Editing a nanobody against a bacterial alanine-tRNA ligase-related protein

The target, a bacterial alanine-tRNA ligase-related protein or one domain of it: NTGMGLERMVSVIQNVPTNFDTDLFVPIIKATESISGETYGKDNVKDTAFKVIADHIRTVAFAVSDGALPSNEGRGYVLRRLLRRAVRYAKTINIHRPFMFDLVPVVAEIMADFYPEVKEKADFIAKVIKTEEERF

The starting nanobody binder, numbered sequentially rather than by an antibody scheme: DVQLQASGGGSVQAGGSLRLSCVASQNLGSGILMGWYRQVPGSQRERVALITGDWTEYAGSVEGRFTISRDNAKNSIYLQMNNLKPEDSAVYYCRAFYGRYYWGQGTQVTVSS

Backbone model:
């Protein structure tokens, strides 16, 4: 629901699947493979990076769609930390440039049936994330 | 600024085939989400097929008949449309996300009974 941004974000986080081979994550992992040139499923350290990236981009995109913005305090700082953590893990799969914002449309398409607002705001969400990535 | 040029539309009889092409004005990278959409007059554009990296997805009405593919060297995506039906008649548009959404101009597909 539109008026429950915090509760919605918590619900998404609490319902994150432990199996990353599902239709909810495969498209994000495939996009990340293409961006990185690395292959998911061959190395435990690299696989962790794929999983962290897929998990965090979904959480950040959803939170931004619900009105949360990155900031130096409170919930905005949580968003910053999640994005920074994903970027840190991305280095283990040789990604050293802003890239998380390009995953937003993929998230939007896989979440459209459950959370159409992410698709409706994809341009805005991508811009917010890109701006944050460029600060790192 | 990204420009997308779609082509390959035309008229065919039911059961026929067409191949659509969409060329981007610059290399977008294979991790960029691209796709085909179609529109019948008076309706909203509907998603037909998506591609990012090696992942593809199709609308249920075209699955098994249409194939989306990408040639990164030519900055292009394609839509191979087989076993065409009259209900596939529409203007087909390609779309890419490159920091924001960009749309190509449409190419008309007309399938006669």
């Amino acid at each position: 629901n539109t008026g429950m941004g915090l509760e919605r974000m918590v619900s998404v986080i609490q319902n994150v699947p432990t199996n990353f081979d599902t239709d909810l994550f495969v498209p994000i992992i495939k996009a990340t493979e293409s961006i990185s040139g690395e292959t998911y499923g061959k190395d435990n350290v690299k696989d962790t990076a794929f999983k962290v990236i897929a998990d965090h981009i979904r959480t950040v995109a959803f939170a931004v769609s619900d009105g949360a913005l990155p900031s130096n305090e409170g919930r905005g700082y949580v968003l910053r930390r999640l994005l920074r953590r994903a970027v840190r893990y991305a280095k283990t799969i040789n990604i050293h440039r802003p890239f998380m914002f390009d995953l937003v449309p993929v998230v939007a398409e896989i979440m459209a049936d459950f959370y159409p607002e992410v698709k409706e705001k994809a341009d805005f969400i991508a811009k917010v994330i890109k701006t944050e990535e460029e600060r790192f | 600024d990204v420009q997308l040029q779609a082509s390959g539309g035309g008229s065919v009889q039911a059961g026929g085939s067409l191949r659509l092409s969409c060329v981007a004005s610059q290399n977008l990278g294979s991790g960029i989400l691209m796709g085909w959409y179609r529109q019948v007059p008076g309706s909203q554009r509907e998603r037909v097929a998506l591609i990012t990296g090696d992942w593809t997805e199709y609308a249920g009405s075209v699955e098994g008949r249409f194939t989306i593919s990408r040639d990164n060297a030519k900055n292009s995506i394609y839509l191979q449309m087989n076993n065409l039906k009259p209900e596939d008649s529409a203007v087909y548009y390609c779309r890419a996300f490159y920091g924001r959404y960009y749309w190509g101009q449409g190419t008309q597909v007309t399938v006669s009974s």

All structures and outcomes here are computed rather than measured, so real binding may differ.

1. Is my colleague right that Y101F makes the starting binder bind more poorly? Prediction: Yes, far more poorly. In CDR3, the binder's Tyr101 rests on target Pro105 and makes a backbone hydrogen bond to target Asp123. Phenylalanine removes only the hydroxyl, yet the variant cannot be placed reliably on the target, a loss these contacts do not explain. The starting design remains the current lead.

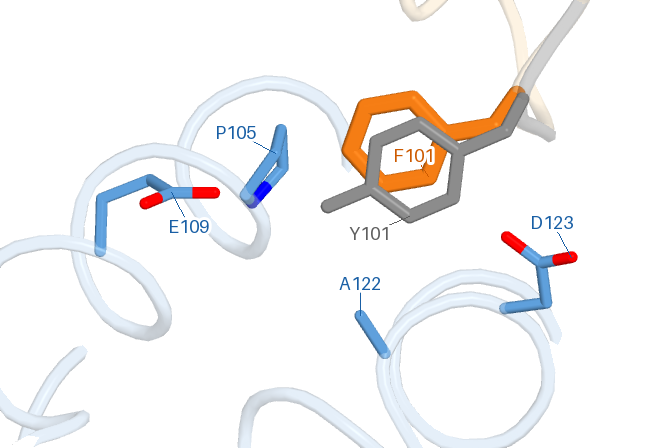
Y101F overlaid on the earlier pose, with the old side chain gray, the new one orange, and target Pro105, Glu109, Ala122 and Asp123 blue. Throughout, dashed lines are the polar contacts of just the one model drawn; some don't hold up in repeat predictions, and the text doesn't count them.

2. In which direction does L28V push binding? Prediction: Upward. Neither leucine nor the smaller valine at this CDR1 position keeps in contact with the target. Nearby, binder Ser30 now hydrogen-bonds to target Ser34 through the backbone, and binder Ile32 leaves target Asp102. The benefit may be indirect, through the shape of the loop. L28V is carried forward.

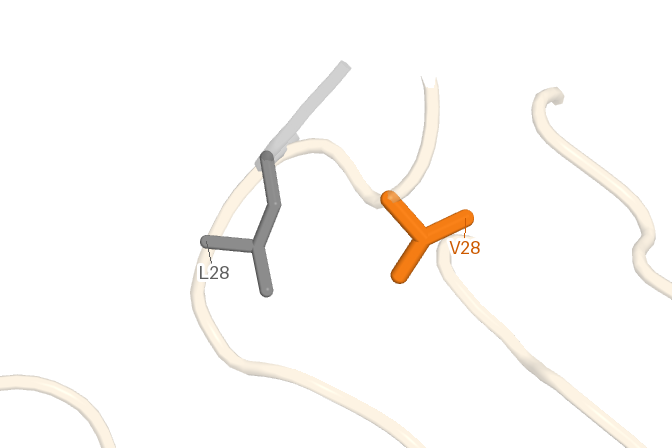
L28V, with no target residue near enough to be drawn.

3. Does T52I+W55F+F97Y hurt or help binding? Prediction: It hurts badly. In the current lead, Thr52 sits against target Ala31, Trp55 against target Pro27 and Lys30, and Phe97 against target Pro105 and Ala126. Changing these CDR2 and CDR3 residues together leaves no dependable pose, and this step cannot apportion the blame. The edits are dropped.

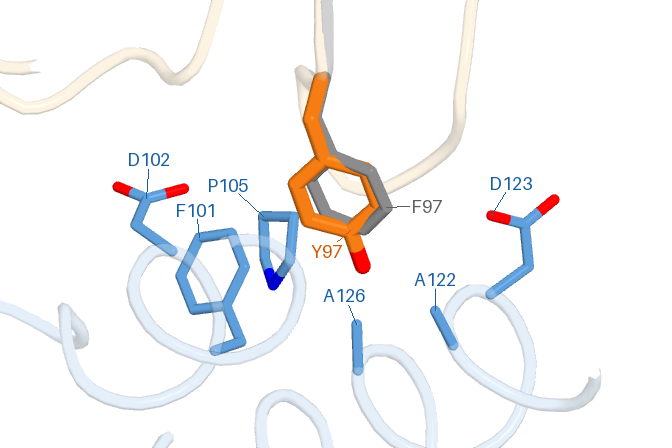
F97Y overlaid on the earlier pose, near target Asp102, Pro105 and Ala126.

4. Is it true that the Y101V variant binds more poorly than the current lead? Prediction: Yes, by a wide margin. Binder Tyr101 lies across target Pro105 and Ala122, and with valine no convincing complex emerges. A short, branched side chain probably cannot cover the surface that a flat ring does. Tyrosine stays.

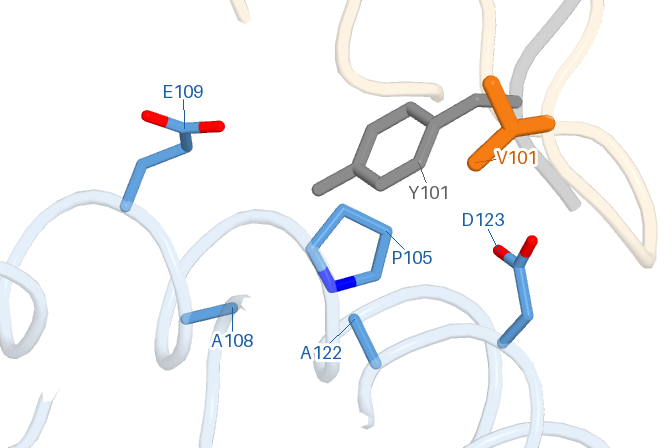
Y101V beside target Pro105, Glu109, Ala122 and Asp123.

5. Which way does T52I+F97Y+Y101F move binding? Prediction: Sharply downward. The edits alter the binder's contact with target Ala31 and both of its rings on target Pro105, and the resulting pose is uncertain. T52I and F97Y also appear in step 3, but neither step separates their effects. The current lead stands.

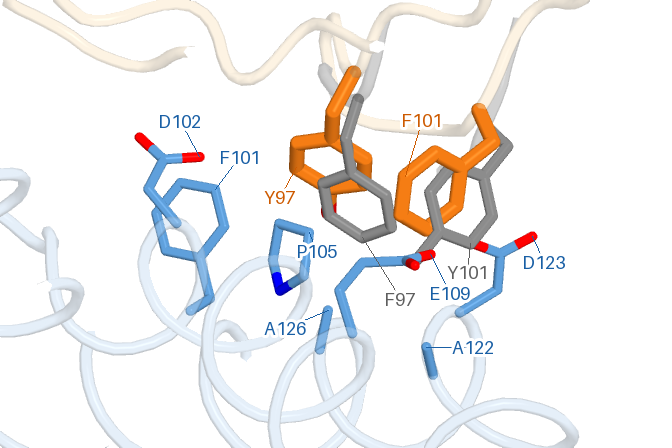
F97Y+Y101F among target Asp102, Pro105, Ala122, Asp123 and Ala126.

6. Does F97Y alone hurt or help? Prediction: It hurts greatly. Binder Phe97 meets the nonpolar side chains of target Pro105 and Ala126, whereas the tyrosine variant finds no reliable placement. A hydroxyl at the ring tip may lack room or a hydrogen-bond partner here. This edit, which is discarded, could be enough to account for steps 3 and 5.

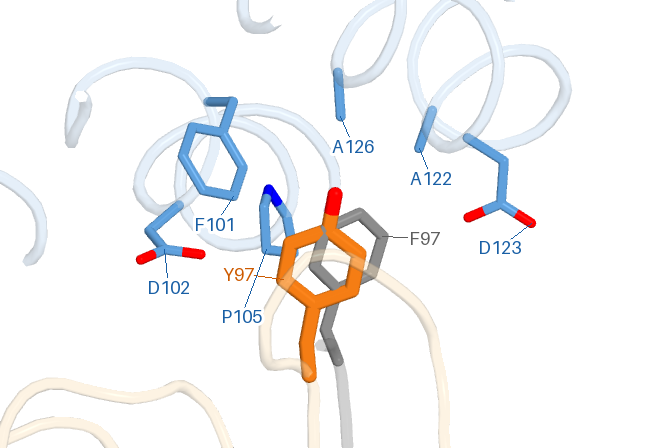
F97Y with target Phe101, Asp102, Pro105 and Ala126.

7. Is my colleague right that S30P+T52V+F97W weakens binding? Prediction: No, the variant binds far more strongly. Binder Trp97 keeps the contacts with target Pro105 and Ala126, extends to Ala122 and Asp102, and hydrogen-bonds to Asp102. Tryptophan's broad ring and NH donor plausibly suit a nonpolar patch bordered by an acid. Binder Val52 still rests on target Ala31, while Pro30 leans on target Ser34, which loses its backbone hydrogen bonds with binder positions 30 and 31. Binder Ile32 regains target Asp102, and binder Asp54 forms a salt bridge with target Lys30, though close to the like-charged Glu33. No edit can be credited alone, and all three are carried forward.

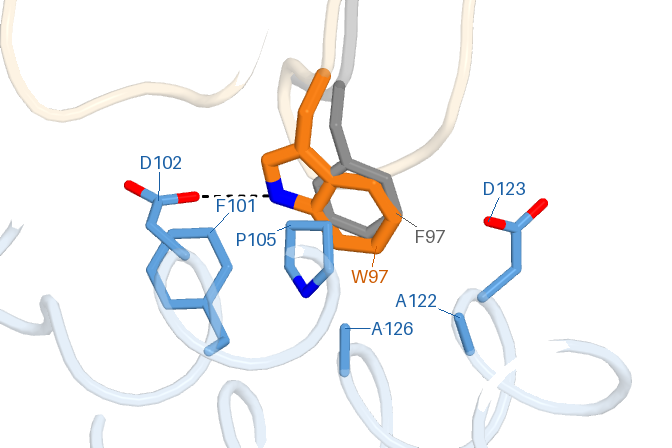
F97W with target Asp102, Pro105, Ala122 and Ala126.

8. In which direction does V52I+W55F+W97Y push binding? Prediction: Steeply downward. The binder's side chain on target Ala31 grows, its ring on target Pro27 and Lys30 shrinks, and the tryptophan bonded to target Asp102 is replaced. No trustworthy pose remains to show which matters most. None of the edits is kept.

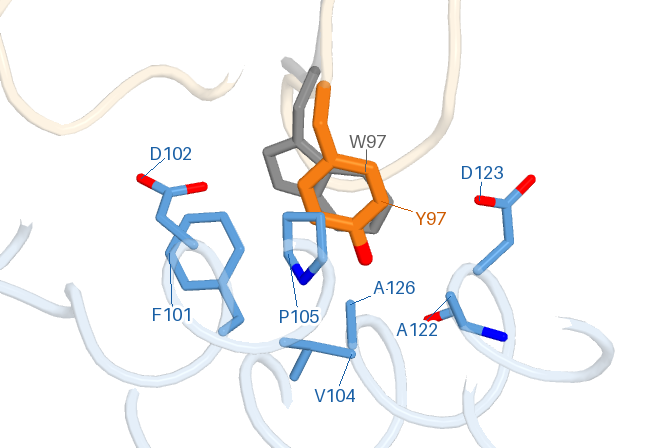
W97Y overlaid on the earlier pose, near target Asp102, Val104, Pro105 and Ala126.

9. Does W97Y by itself hurt or help? Prediction: It hurts severely. Binder Trp97 spans target Asp102, Pro105, Ala122 and Ala126, and with tyrosine the complex is no longer well defined. Tyrosine is also aromatic and can donate a hydrogen bond, so the ring's shape and the donor's position appear to matter. Tryptophan stays.

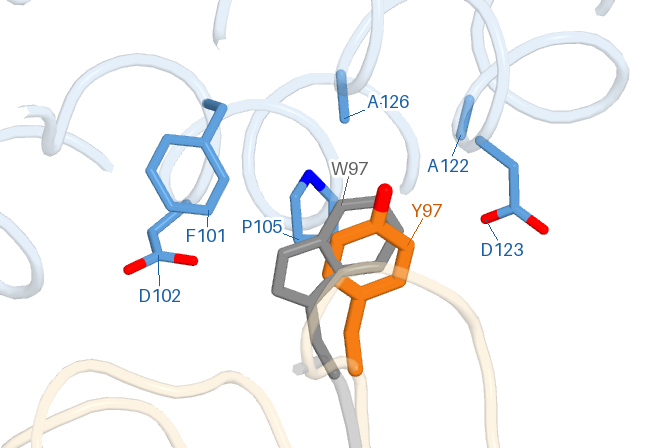
W97Y among target Asp102, Pro105, Ala122 and Ala126.

10. Does G53L+W97N+R100H bind more poorly, as my colleague thinks? Prediction: Yes, much more poorly. In the current lead, Gly53 grazes target Lys30 and Ser34, and Arg100 lies against target Asp123. The variant has no credible pose. Trading the binder's broad Trp97 for small, polar asparagine is a likely cause, although this step does not isolate it. The edits are set aside.

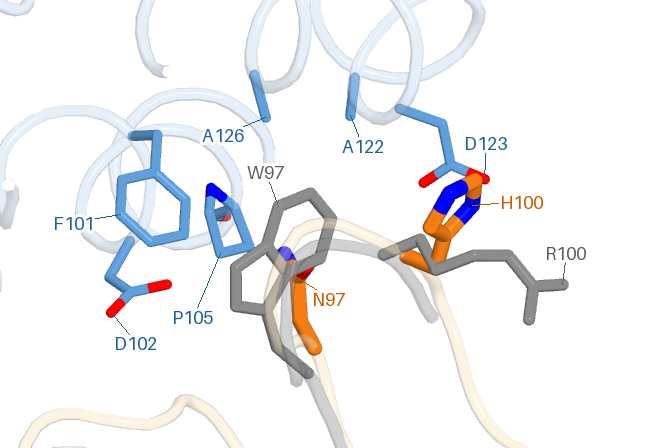
W97N+R100H overlaid on the earlier pose, near target Asp102, Pro105 and Asp123.

11. Where does P30R+G53P+R100K take binding? Prediction: Downward. Binder Arg30 loses proline's contact with target Ser34, which binder Pro53 now meets, and Lys100 only brushes target Asp123. Binder Ile32 and Val52 gain contacts with target Ile35 and Lys30 respectively, but the salt bridge from binder Asp54 to Lys30 disappears. The new packing seemingly fails to repay these losses, and the current lead is unchanged.

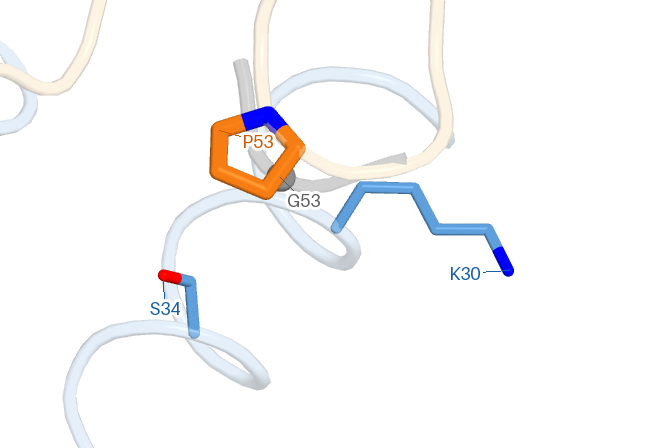
G53P beside target Lys30 and Ser34.

12. Does W55F hurt or help binding? Prediction: It hurts. Binder Phe55 touches target Pro27 and Lys30 just as tryptophan does, and binder Tyr101 even gains a hydrogen bond to target Glu109. The smaller ring probably covers less of the proline and of the lysine's hydrocarbon stem. The binder keeps Trp55.

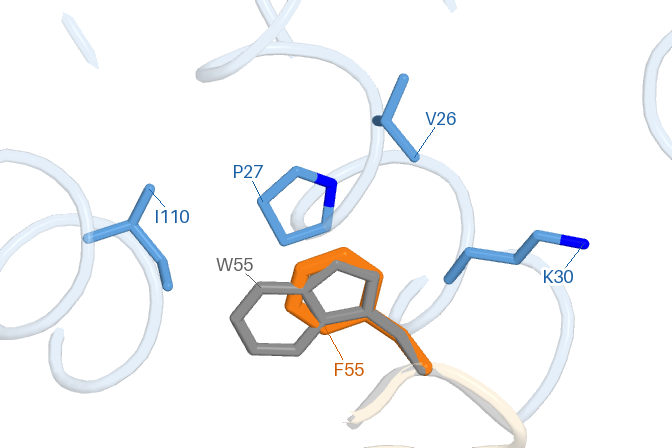
W55F with target Val26, Pro27, Lys30 and Ile110.

13. Is it true that G31K+G53T+Y101H binds more poorly than the current lead? Prediction: Yes, far more poorly. The binder shifts on the target, and none of the new residues holds a stable contact. Gone are those of binder Tyr101 with target Pro105, Ala122 and Asp123, of Pro30 with target Ser34, and of Ile32 with target Asp102. Crowding at the former glycines or the more polar ring could be responsible. The edits are dropped.

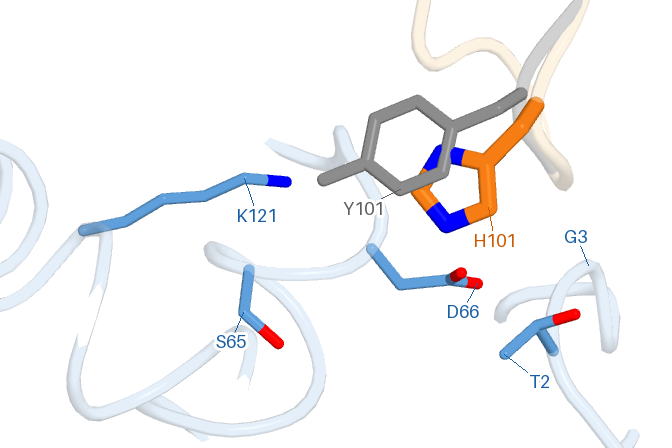
Y101H with the old binder overlaid on the new pose, near target Thr2, Gly3, Ser65, Asp66 and Lys121.

14. In which direction does V52I push binding? Prediction: Downward. Binder Ile52 still meets target Ala31, but contacts change elsewhere. Binder Ile32 leaves target Asp102, Pro30 trades its packing on target Ser34 for a backbone hydrogen bond, and Arg47 gains a hydrogen bond to the backbone of target Glu109. The extra carbon may nudge a closely fitted interface out of place. Valine stays.

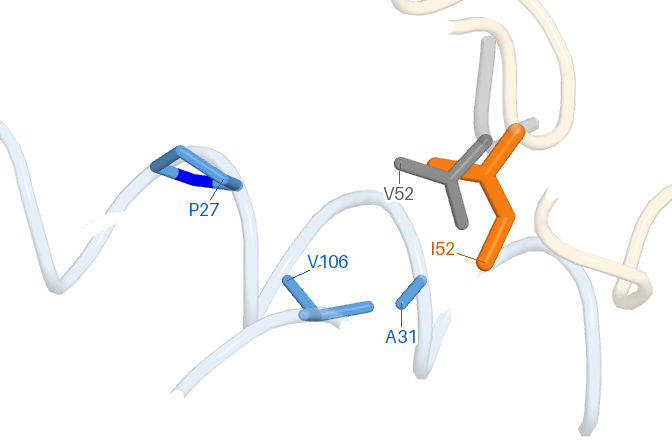
V52I beside target Pro27, Ala31 and Val106.

15. Does Y101F hurt or help when made in the current lead? Prediction: Neither. Binder Phe101 keeps the contact with target Pro105 but loses those with Ala122 and Asp123, while binder Asp54 is no longer close to target Glu33. The same edit is very costly in step 1, so the intervening edits seem to make the interface more tolerant. With no clear gain, it is not adopted.

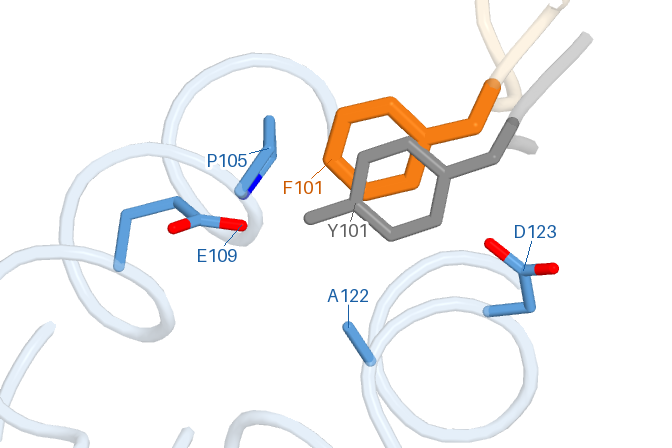
Y101F with target Pro105, Glu109, Ala122 and Asp123.

16. Is my colleague right that R95N+W97L+Y101F weakens binding? Prediction: Yes, drastically. Neutral asparagine cannot reproduce binder Arg95's salt bridge to target Glu109, and leucine lacks the ring NH that Trp97 offers target Asp102. The variant's placement is unresolved. Since Y101F alone is tolerated here, suspicion falls on the other edits or on the combination. The current lead stands.

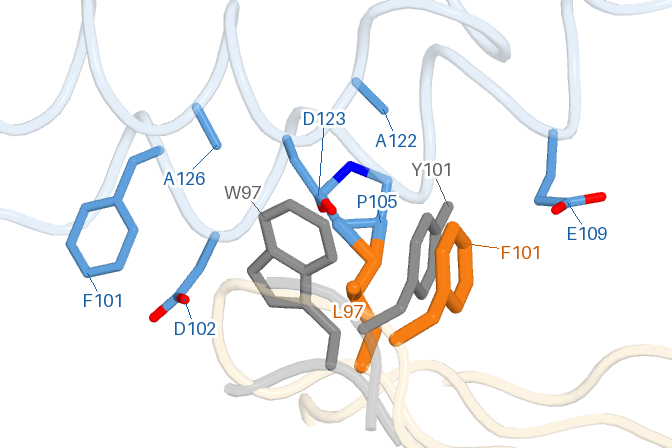
W97L+Y101F among target Asp102, Pro105, Glu109, Ala122 and Ala126.

17. Which way does P30S+G53A+W97F move binding? Prediction: Far downward. Binder Phe97 retains target Pro105 and Ala126 but gives up Ala122 and Asp102, hydrogen bond included. Binder Ser30 only skims target Ser34 and Ile35, while Ala53 settles against target Lys30. This partial reversal of step 7 fits an important role for tryptophan without isolating it. None of the edits is kept.

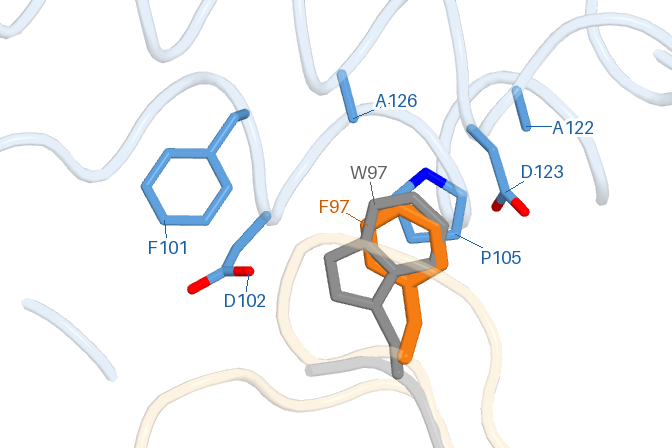
W97F with target Asp102, Pro105, Ala122 and Ala126.

18. Does G31A hurt or help binding? Prediction: Neither. Binder Gly31 lightly touches target Ala31, Ser34 and Ile35, and its replacement makes no lasting contact. Binder Ile32 picks up target Ile35 and Val52 picks up target Val106, but Pro30 leaves target Ser34 and Arg100 leaves target Asp123. Gains and losses may roughly cancel, and the edit is not adopted.

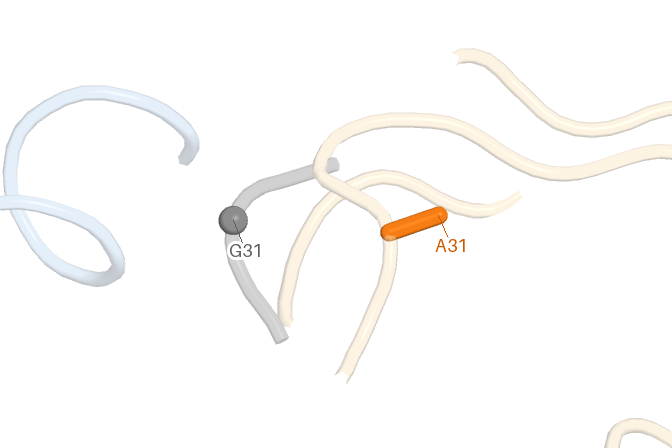
G31A with the old binder overlaid on the new pose and no target residue near enough to be drawn.

The best design overall carries L28V+S30P+T52V+F97W. It has a confidently modelled interface and is predicted to bind far better than the start.

Its sequence: DVQLQASGGGSVQAGGSLRLSCVASQNVGPGILMGWYRQVPGSQRERVALIVGDWTEYAGSVEGRFTISRDNAKNSIYLQMNNLKPEDSAVYYCRAWYGRYYWGQGTQVTVSS

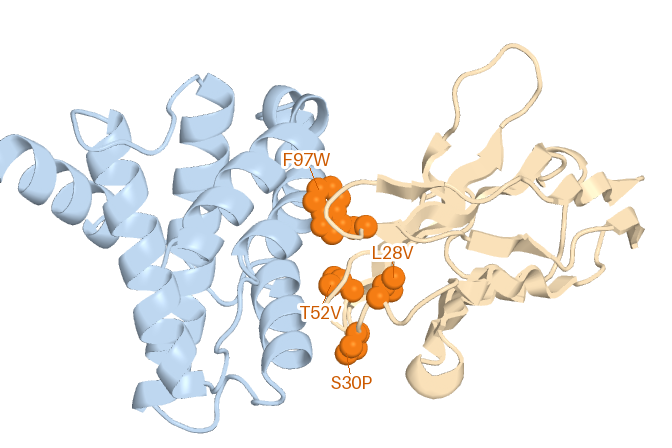
The whole final complex, with the target pale blue, the binder pale orange and the side chains that differ from the start as orange spheres.

What does this target want from a binder? The predictions favor aromatic rings laid on its helices, supported by salt bridges. Binder position 97 does best with tryptophan, which covers target Pro105, Ala122 and Ala126 and hydrogen-bonds to Asp102. Binder position 101 suits a ring on target Pro105, with tyrosine safer than phenylalanine. In CDR2, the predictions favor the large Trp55 over target Pro27 and Lys30, and the compact Val52 against target Ala31. In CDR1, Val28 helps without steady contact, while Pro30 on target Ser34 is favored only as part of a combination.

The best model also places binder Ile32 on target Asp102, Leu33 on target Pro105 and Val106, Leu50 on target Glu109 and Arg100 on target Asp123. It pairs binder Arg47 and Arg95 with target Glu109, and binder Asp54 with target Lys30, though none of these residues is edited alone. In the binder, the predictions argue against tyrosine at 97, valine at 101, phenylalanine at 55 and isoleucine at 52. Every replacement of binder Gly53 also accompanies weaker predicted binding, but always alongside other edits, so keeping that glycine is only a precaution.